# Substitutions in a minibinder against an MmcQ/YjbR family protein

A phenylalanine on a helix, with a methionine and several acidic side chains nearby, marked the site on the target, an MmcQ/YjbR family DNA-binding protein from Chloroflexota.

Target sequence: MSVLSIDDLREMCSALPRVTSDFPFDADTLVFRIHGKIFALMSVNPRGAPPSITLKCEPTFAEMLRSTYDAVTPGYHMNKRHWNSVVVDGTIPPPEIEDMIDHAYRQVLKSLPKSIRES

Starting minibinder, 86 residues: MKMSKKEIENYLESASEILGKRSKPLIVKYLLFMIEKFLEEGKKYLKEAEALLKYLEDFIEANKIKLSEKDKERLKNIREKIKKLR

A model of the two together, with the target as the first chain:
């Protein structure tokens, strides 16, 4: 039984091709981007709470995840239709967390113009 | 709970995008969810639900996926509901 850390989540996001990250809002909110567009964000200072990550998500998939996992809720401070917040407390297996991150990345990538997406 | 016709059509279009993902357990959960959503409309999308069920069963077999007890029960309930709607 393994629980993903903040560093594990950062590594999963950063391992995706051409991902950049920054702190655009405050010192605690790390944002991950592809071609400047945000696909994931997380607090790097959870203050004793389990790590959590907010992820871009296709609306029907987002609805499914929310109905399946108590740890998945509508995105905090983001468009609730296209974003989920995921609490990483061990109730969701790590490979599924990684797939949610990959899904977020691909959702943003496909929203880009074809010329940008392929570069 | 009741979906519009447009929402059901959107679920059908979204299925192929989701099925291209690498997480086979999430694909199974998504397909179960989609079938259940179609069946909430009674007979209206029964043929679509049956087509997705066939795909799901083939997918499970081809990938040797071990279903959770919860997902086994969902699948049983789906089969029974389709049988009743025919």
């Amino acid at each position: 039984m393994s629980v993903l850390s903040i560093d594990d989540l950062r590594e999963m996001c950063s391992a995706l091709p051409r991902v950049t990250s920054d702190f655009p809002f405050d010192a605690d909110t790390l944002v991950f981007r592809i071609h400047g567009k945000i696909f994931a964000l997380m607090s790097v200072n959870p203050r004793g709470a389990p790590p959590s990550i907010t992820l871009k998500c296709e609306p029907t998939f987002a609805e499914m995840l929310r109905s399946t996992y108590d740890a998945v809720t509508p995105g905090y401070h983001m468009n609730k239709r296209h974003w989920n917040s995921v609490v990483v407390d061990g109730t969701i297996p790590p490979p599924e967390i990684e797939d949610m991150i990959d899904h977020a990345y691909r959702q943003v990538l496909k929203s880009l113009p074809k010329s940008i997406r392929e570069s | 709970m009741k979906m519009s016709k447009k929402e059901i059509e959107n679920y059908l279009e979204s299925a192929s995008e989701i099925l291209g993902k690498r997480s086979k357990p999430l694909i199974v959960k998504y397909l179960l969810f989609m079938i259940e959503k179609f069946l909430e409309e009674g007979k209206k999308y029964l043929k679509e639900a049956e087509a997705l069920l066939k795909y799901l069963e083939d997918f499970i077999e081809a990938n040797k996926i071990k279903l959770s007890e919860k997902d086994k029960e969902r699948l049983k309930n789906i089969r029974e509901k389709i049988k009743k709607l025919r």

Every structure and binding outcome here was computed, and none was measured.

At the start, binder Ile18, Leu26 and Tyr30 gathered around target Phe61, while the loop between the binder's first two helices met target Glu98 and Asp99. Each mutant was built from the baseline, the best binder so far, and compared with it.

## Ile18Leu

For Ile18Leu, the predicted outcome was essentially unchanged affinity. Both isomers rested against target Phe61, as might be expected of equally sized hydrophobic side chains. Binder Arg22 lost its salt bridge to target Asp99 at no evident cost. The starting design remained the baseline.

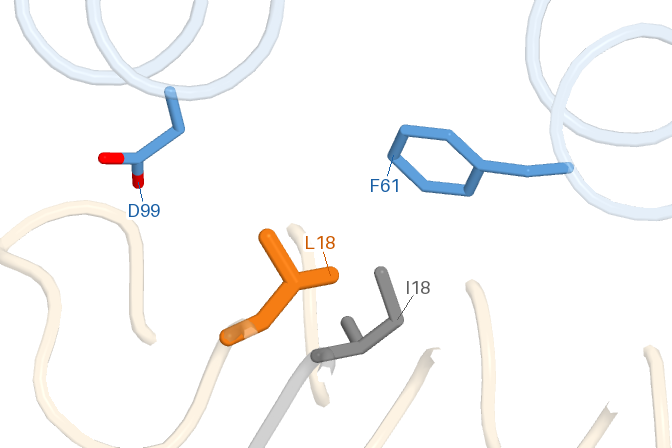
Ile18Leu near target Phe61 and Asp99, with the old binder overlaid on the new pose, the old side chain gray, the new one orange and target residues blue. Each close-up shows one of several predicted models, with close polar atoms joined by dashes; the discussion ignores those that don't recur across predictions.

## Arg22Lys + Leu26Phe

Arg22Lys + Leu26Phe was predicted to compromise affinity. Binder Arg22 had paired with target Glu98 and Asp99, and binder Leu26 had lain against target Phe61 and Glu96. The mutant could not be placed reliably, so lysine's shorter reach and phenylalanine's bulk were only possible causes.

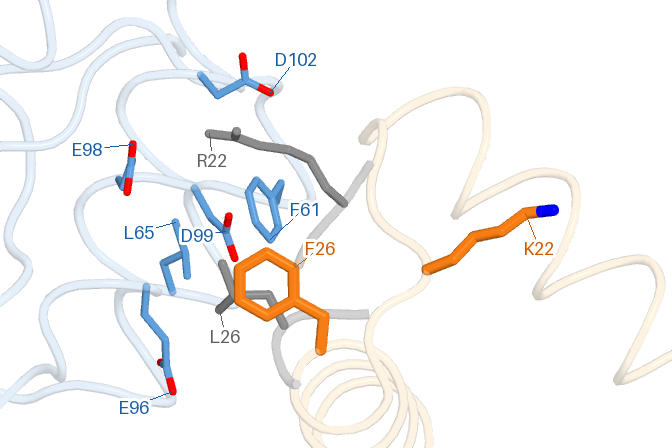
Arg22Lys + Leu26Phe with target Phe61, Glu96, Glu98 and Asp99.

## Ile8Val + Ser14Met

The computed effect of Ile8Val + Ser14Met on binding was a large improvement. In the binder's first helix, Ser14 had hydrogen-bonded to target Glu58, whereas the longer, flexible methionine lay across target Glu58, Phe61 and His103. Binder Ser23 also gained a hydrogen bond to the backbone of target Pro95.

Position 8 made no steady target contact in either form, so added burial by methionine was the likelier cause, though it was not tested alone. The pair became the baseline.

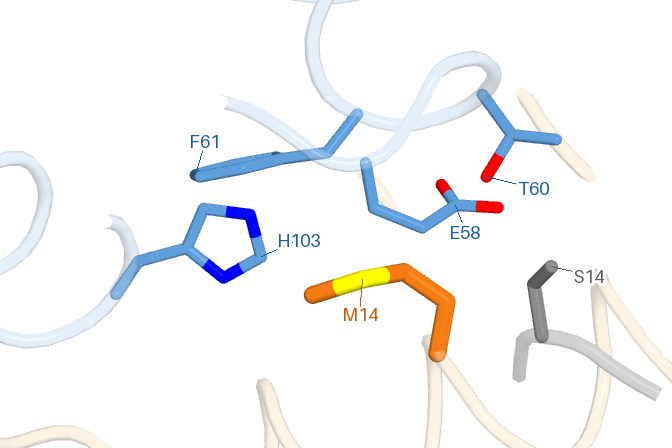
Ser14Met with target Glu58, Thr60, Phe61 and His103.

## Lys21Asn + Ser23His

In short, Lys21Asn + Ser23His meant worse predicted binding. In the binder loop, Lys21 had leaned on target Asp99 and formed a salt bridge with target Asp102, but the shorter, neutral asparagine only grazed them. Binder His23 still hydrogen-bonded to target Asp99, yet lacked serine's backbone-mediated bonds to that residue and target Pro95. A new contact between binder Leu26 and target Leu65 apparently did not compensate.

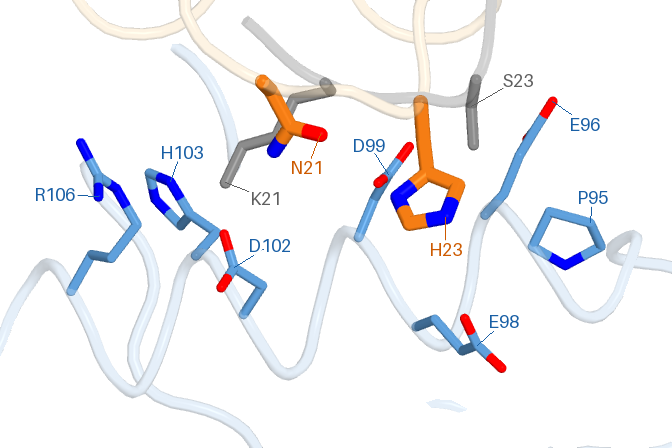
Lys21Asn + Ser23His with target Pro95, Glu98, Asp99 and Asp102.

## Lys21Glu + Arg22His

Calculations indicated that Lys21Glu + Arg22His disfavored complex formation. Binder Lys21 had sat near the like charge of target Arg106, which the new glutamate engaged through packing and a backbone hydrogen bond. Binder His22 met target Phe61 and hydrogen-bonded to target His103. However, the salt bridges to target Glu98, Asp99 and Asp102 were gone, probably outweighing those gains.

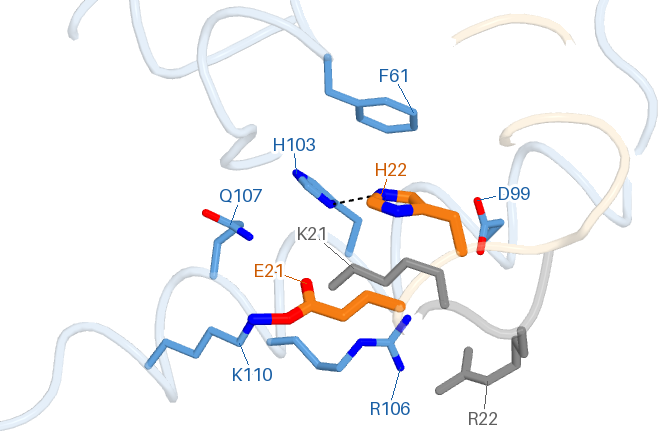
Lys21Glu + Arg22His with target Phe61, His103 and Arg106, the old binder overlaid on the new pose.

## Tyr11His + Arg22Glu

For Tyr11His + Arg22Glu, the predicted outcome was a large loss of affinity. Binder His11 kept tyrosine's contact with target Thr60 and added a hydrogen bond. Binder Glu22 traded arginine's salt bridges for pairing with target Arg106, but brought negative charge close to target Asp99. Binder Met14 also left target Phe61 and His103, suggesting a disturbance reaching beyond the loop.

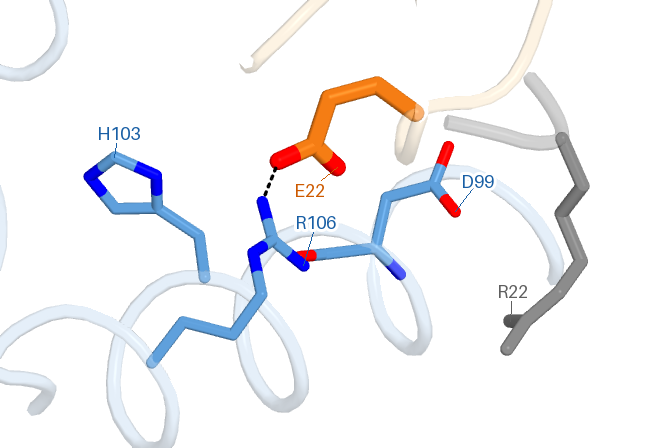
Arg22Glu with target Asp99, His103 and Arg106, the old binder overlaid on the new pose.

## Met3Ile

Met3Ile was predicted to compromise affinity. Neither side chain, near the binder's N-terminus, held a target contact. Salt bridges from binder Lys21 to target Asp102 and binder Arg22 to target Asp99 disappeared, but the contacts did not reveal how position 3 could affect them.

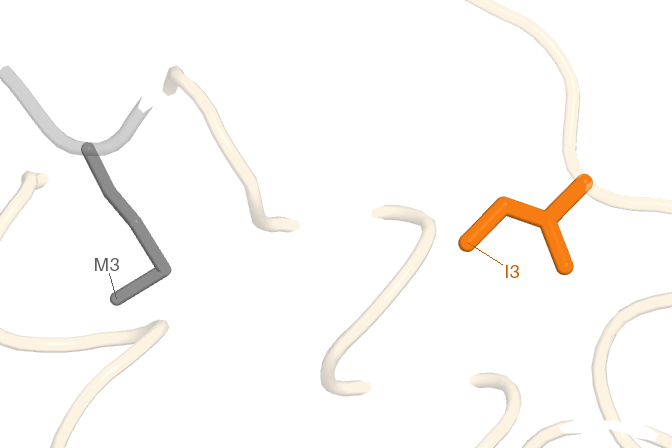
Met3Ile, with no target residue close enough to draw.

## Met14Val + Glu17Tyr

Judged against the baseline, the modelled effect of Met14Val + Glu17Tyr was a large reduction in binding. Binder Met14 had spanned target Glu58, Phe61 and His103, while binder Glu17 had paired with target Lys110. No dependable arrangement emerged for the mutant. Valine's short reach, the lost charge at position 17, or both might have been responsible.

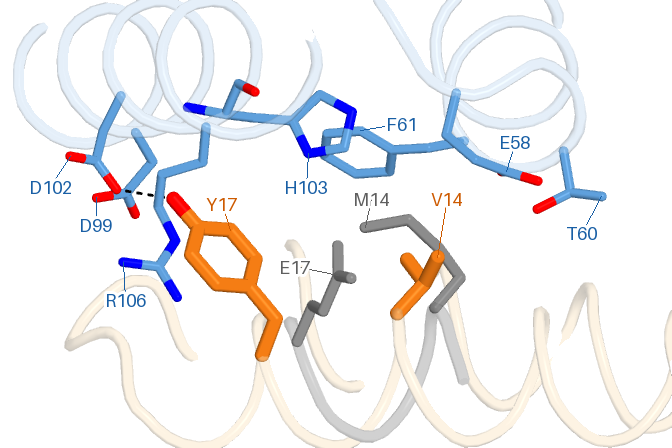
Met14Val + Glu17Tyr with target Glu58, Phe61 and His103.

## Leu26Ser + Tyr30Met

The short version for Leu26Ser + Tyr30Met was much worse predicted binding. Both original residues, on the binder's second helix, had covered target Phe61, and the tyrosine had also engaged target Thr60 and Met64. The mutant's placement was uncertain, but removing an aliphatic side chain and a ring together plausibly left too little nonpolar surface for this patch.

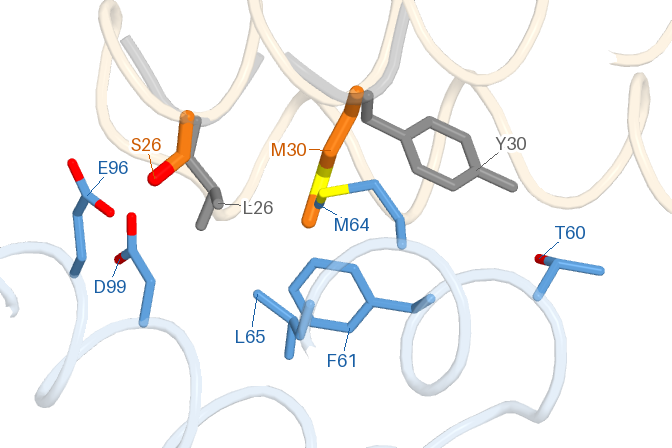
Leu26Ser + Tyr30Met overlaid on the earlier pose, with target Thr60, Phe61 and Met64.

## Lys21Glu + Arg22Met

Calculations indicated that Lys21Glu + Arg22Met strongly disfavored complex formation. The binder's basic pair had formed salt bridges with target Glu98, Asp99 and Asp102. With no trustworthy model of the new contacts, a charge mismatch with that acidic patch remained an inference.

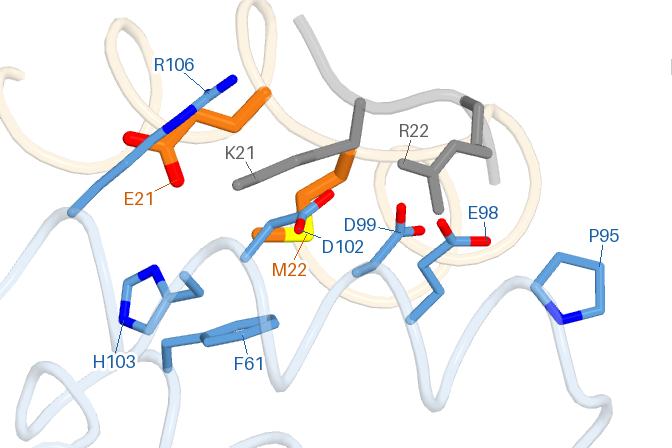
Lys21Glu + Arg22Met with target Glu98, Asp99, Asp102 and Arg106.

## Glu9Asn + Pro25Gly

For Glu9Asn + Pro25Gly, the predicted outcome was a gain of affinity. Binder position 9 had no lasting target contact, and position 25, early in the second helix, only brushed target Glu96 before and after. The contacts therefore did not explain the gain, although replacing rigid proline might have let the adjoining loop settle. Both substitutions entered the baseline.

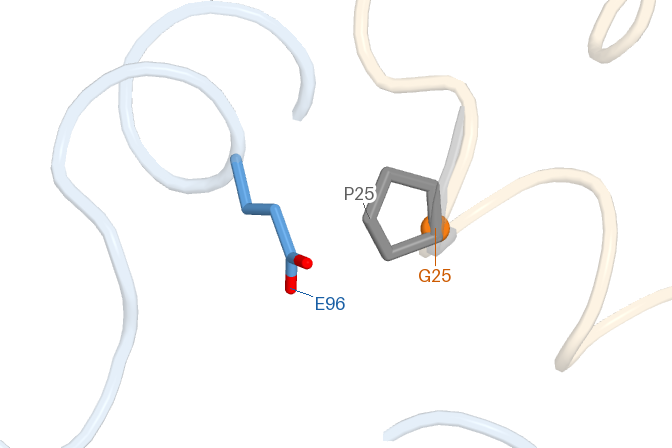
Pro25Gly with target Glu96.

## Asp71Glu

Asp71Glu was predicted to weaken affinity. Neither acid, in the binder's fourth helix, steadily touched the target. Binder Lys29 gained packing against target Met64 and a salt bridge to target Glu96, which left the decline unexplained.

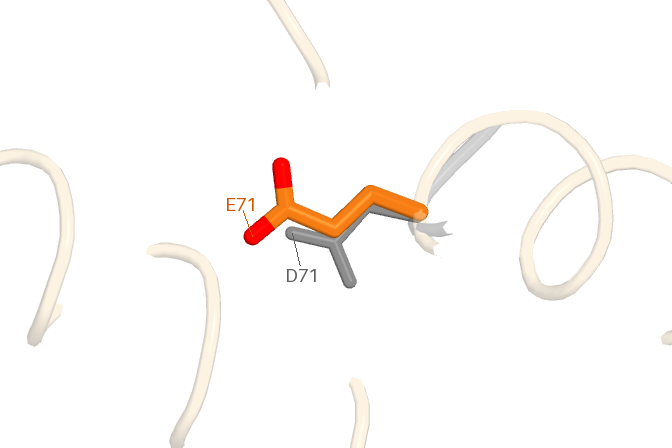
Asp71Glu, with no target residue close enough to draw.

## Tyr30Met

The computed effect of Tyr30Met alone was a large reduction in binding. Methionine preserved contact with target Phe61 and Met64, but lost tyrosine's packing and hydrogen bond with target Thr60. Hydrophobicity alone seemed insufficient where a ring and hydroxyl had served both nonpolar and polar neighbors.

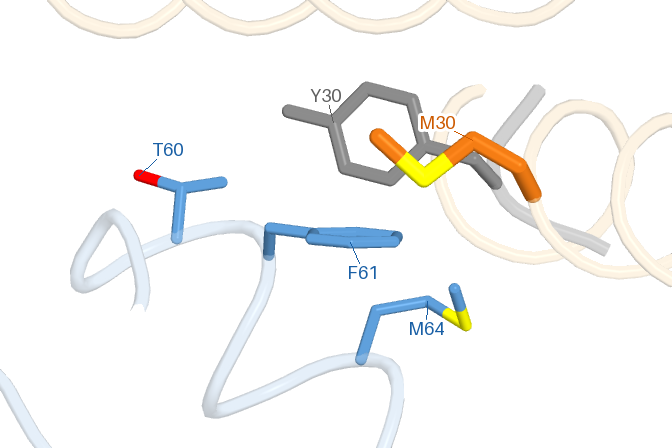
Tyr30Met with target Thr60, Phe61 and Met64.

## Met14Asn

In brief, Met14Asn meant much worse predicted binding. Like the original serine, asparagine hydrogen-bonded to target Glu58 without covering target Phe61 or His103. Binder Ser23 also lost hydrogen bonds to the backbone of target Pro95 and Glu96. This single substitution supported the view that methionine's nonpolar reach was worth more than a polar bond here.

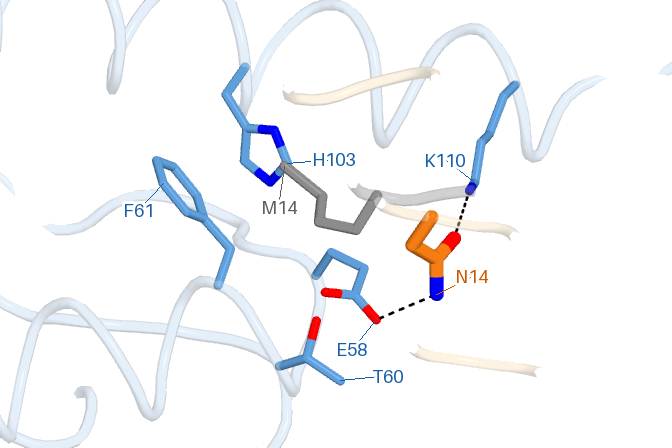
Met14Asn with target Glu58, Phe61 and His103.

## Tyr30Trp

Calculations indicated that Tyr30Trp strongly disfavored complex formation. Tryptophan still touched target Thr60 and Met64, but gave up the hydrogen bond to the threonine and the contact with target Phe61. Binder Ser23 lost its hold on target Pro95 and Glu96. Both replacements modelled at position 30 thus lacked tyrosine's hydrogen bond, suggesting that its hydroxyl and shape mattered.

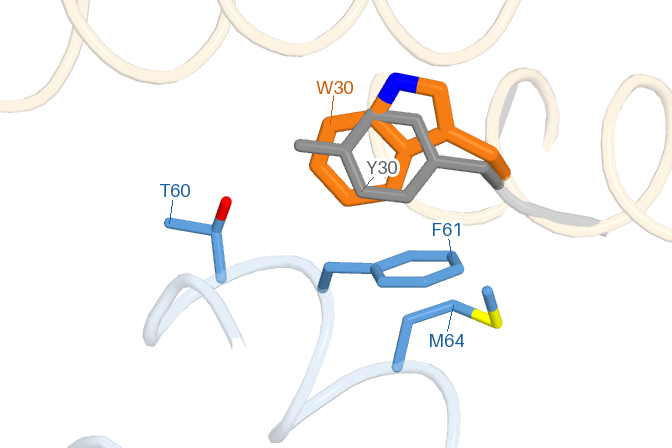
Tyr30Trp with target Thr60, Phe61 and Met64.

## Ile18Leu on the later baseline

For Ile18Leu, the predicted outcome this time was a gain of affinity. Leucine again took over isoleucine's contact with target Phe61. Binder Lys29 gained contacts with target Met64 and Tyr69, while binder Ser23 exchanged hydrogen bonds to the backbone of target Pro95 and Glu96 for packing against the proline. Having been neutral earlier, the substitution appeared to depend on the intervening changes. It joined the baseline.

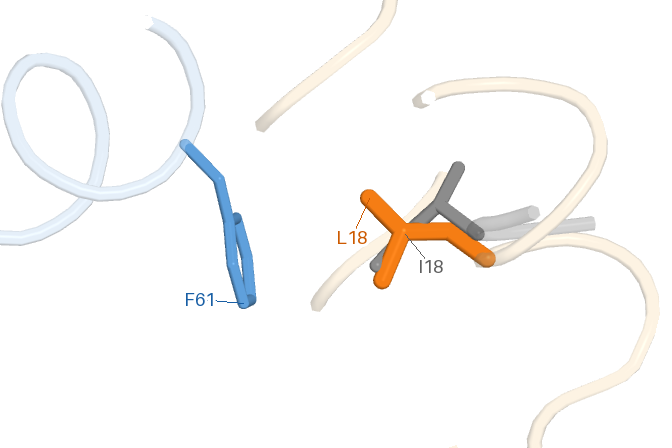
Ile18Leu with target Phe61.

## Met14Arg + Leu26Met

Met14Arg + Leu26Met was predicted to compromise affinity severely. Binder Arg14 lost methionine's packing and put positive charge near target Lys110. Binder Met26 retained leucine's contacts with target Phe61 and Glu96 and added target Met100, making position 14 the likelier, though unproven, cause. Binder Glu17, Lys29 and Tyr30 also lost interactions with target His103, Met64 and Thr60, respectively.

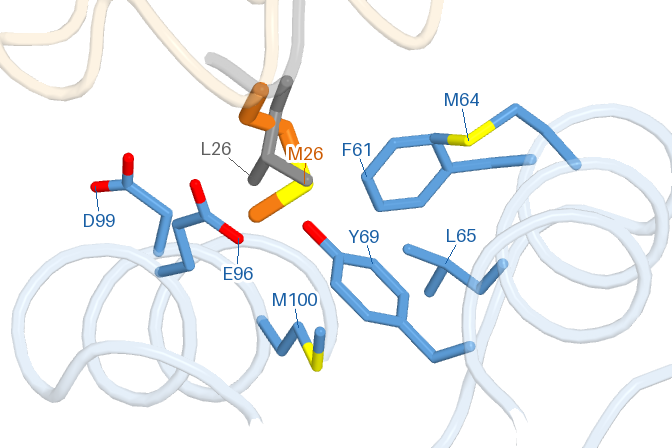
Leu26Met with target Phe61, Glu96 and Met100.

## Ile8Val + Glu9Asn + Ser14Met + Ile18Leu + Pro25Gly

The best design carried these five substitutions. It had a confidently modelled interface and was predicted to bind far better than the start.

Final sequence: MKMSKKEVNNYLEMASELLGKRSKGLIVKYLLFMIEKFLEEGKKYLKEAEALLKYLEDFIEANKIKLSEKDKERLKNIREKIKKLR

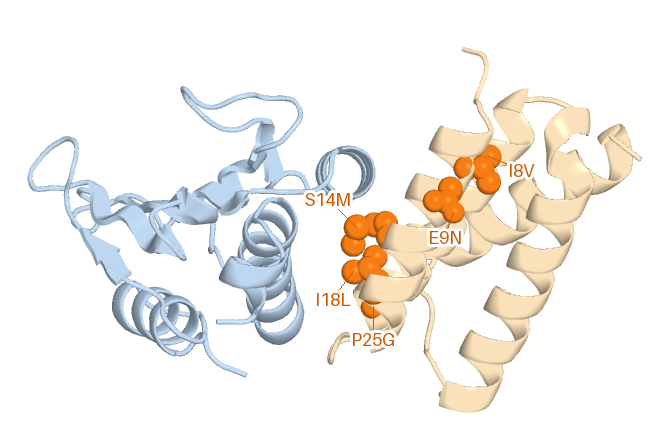
The final complex, with the target pale blue, the binder pale orange and side chains differing from the start as orange spheres.

## What this target wanted from a binder

The predictions favored nonpolar cover around target Phe61: a long, uncharged methionine at binder position 14, leucine at 26 and, in the later background, leucine at 18. Position 26 was never varied alone, so its preference was less certain. At binder position 30 they favored tyrosine, which joined that cover while hydrogen-bonding to target Thr60.

Opposite target Glu98, Asp99 and Asp102, they favored basic residues at binder positions 21 and 22 and a small hydrogen-bonding serine at 23, although all of that evidence came from paired substitutions. They argued against short, polar or charged side chains at binder position 14, methionine or tryptophan at 30, and acidic residues at 21 or 22.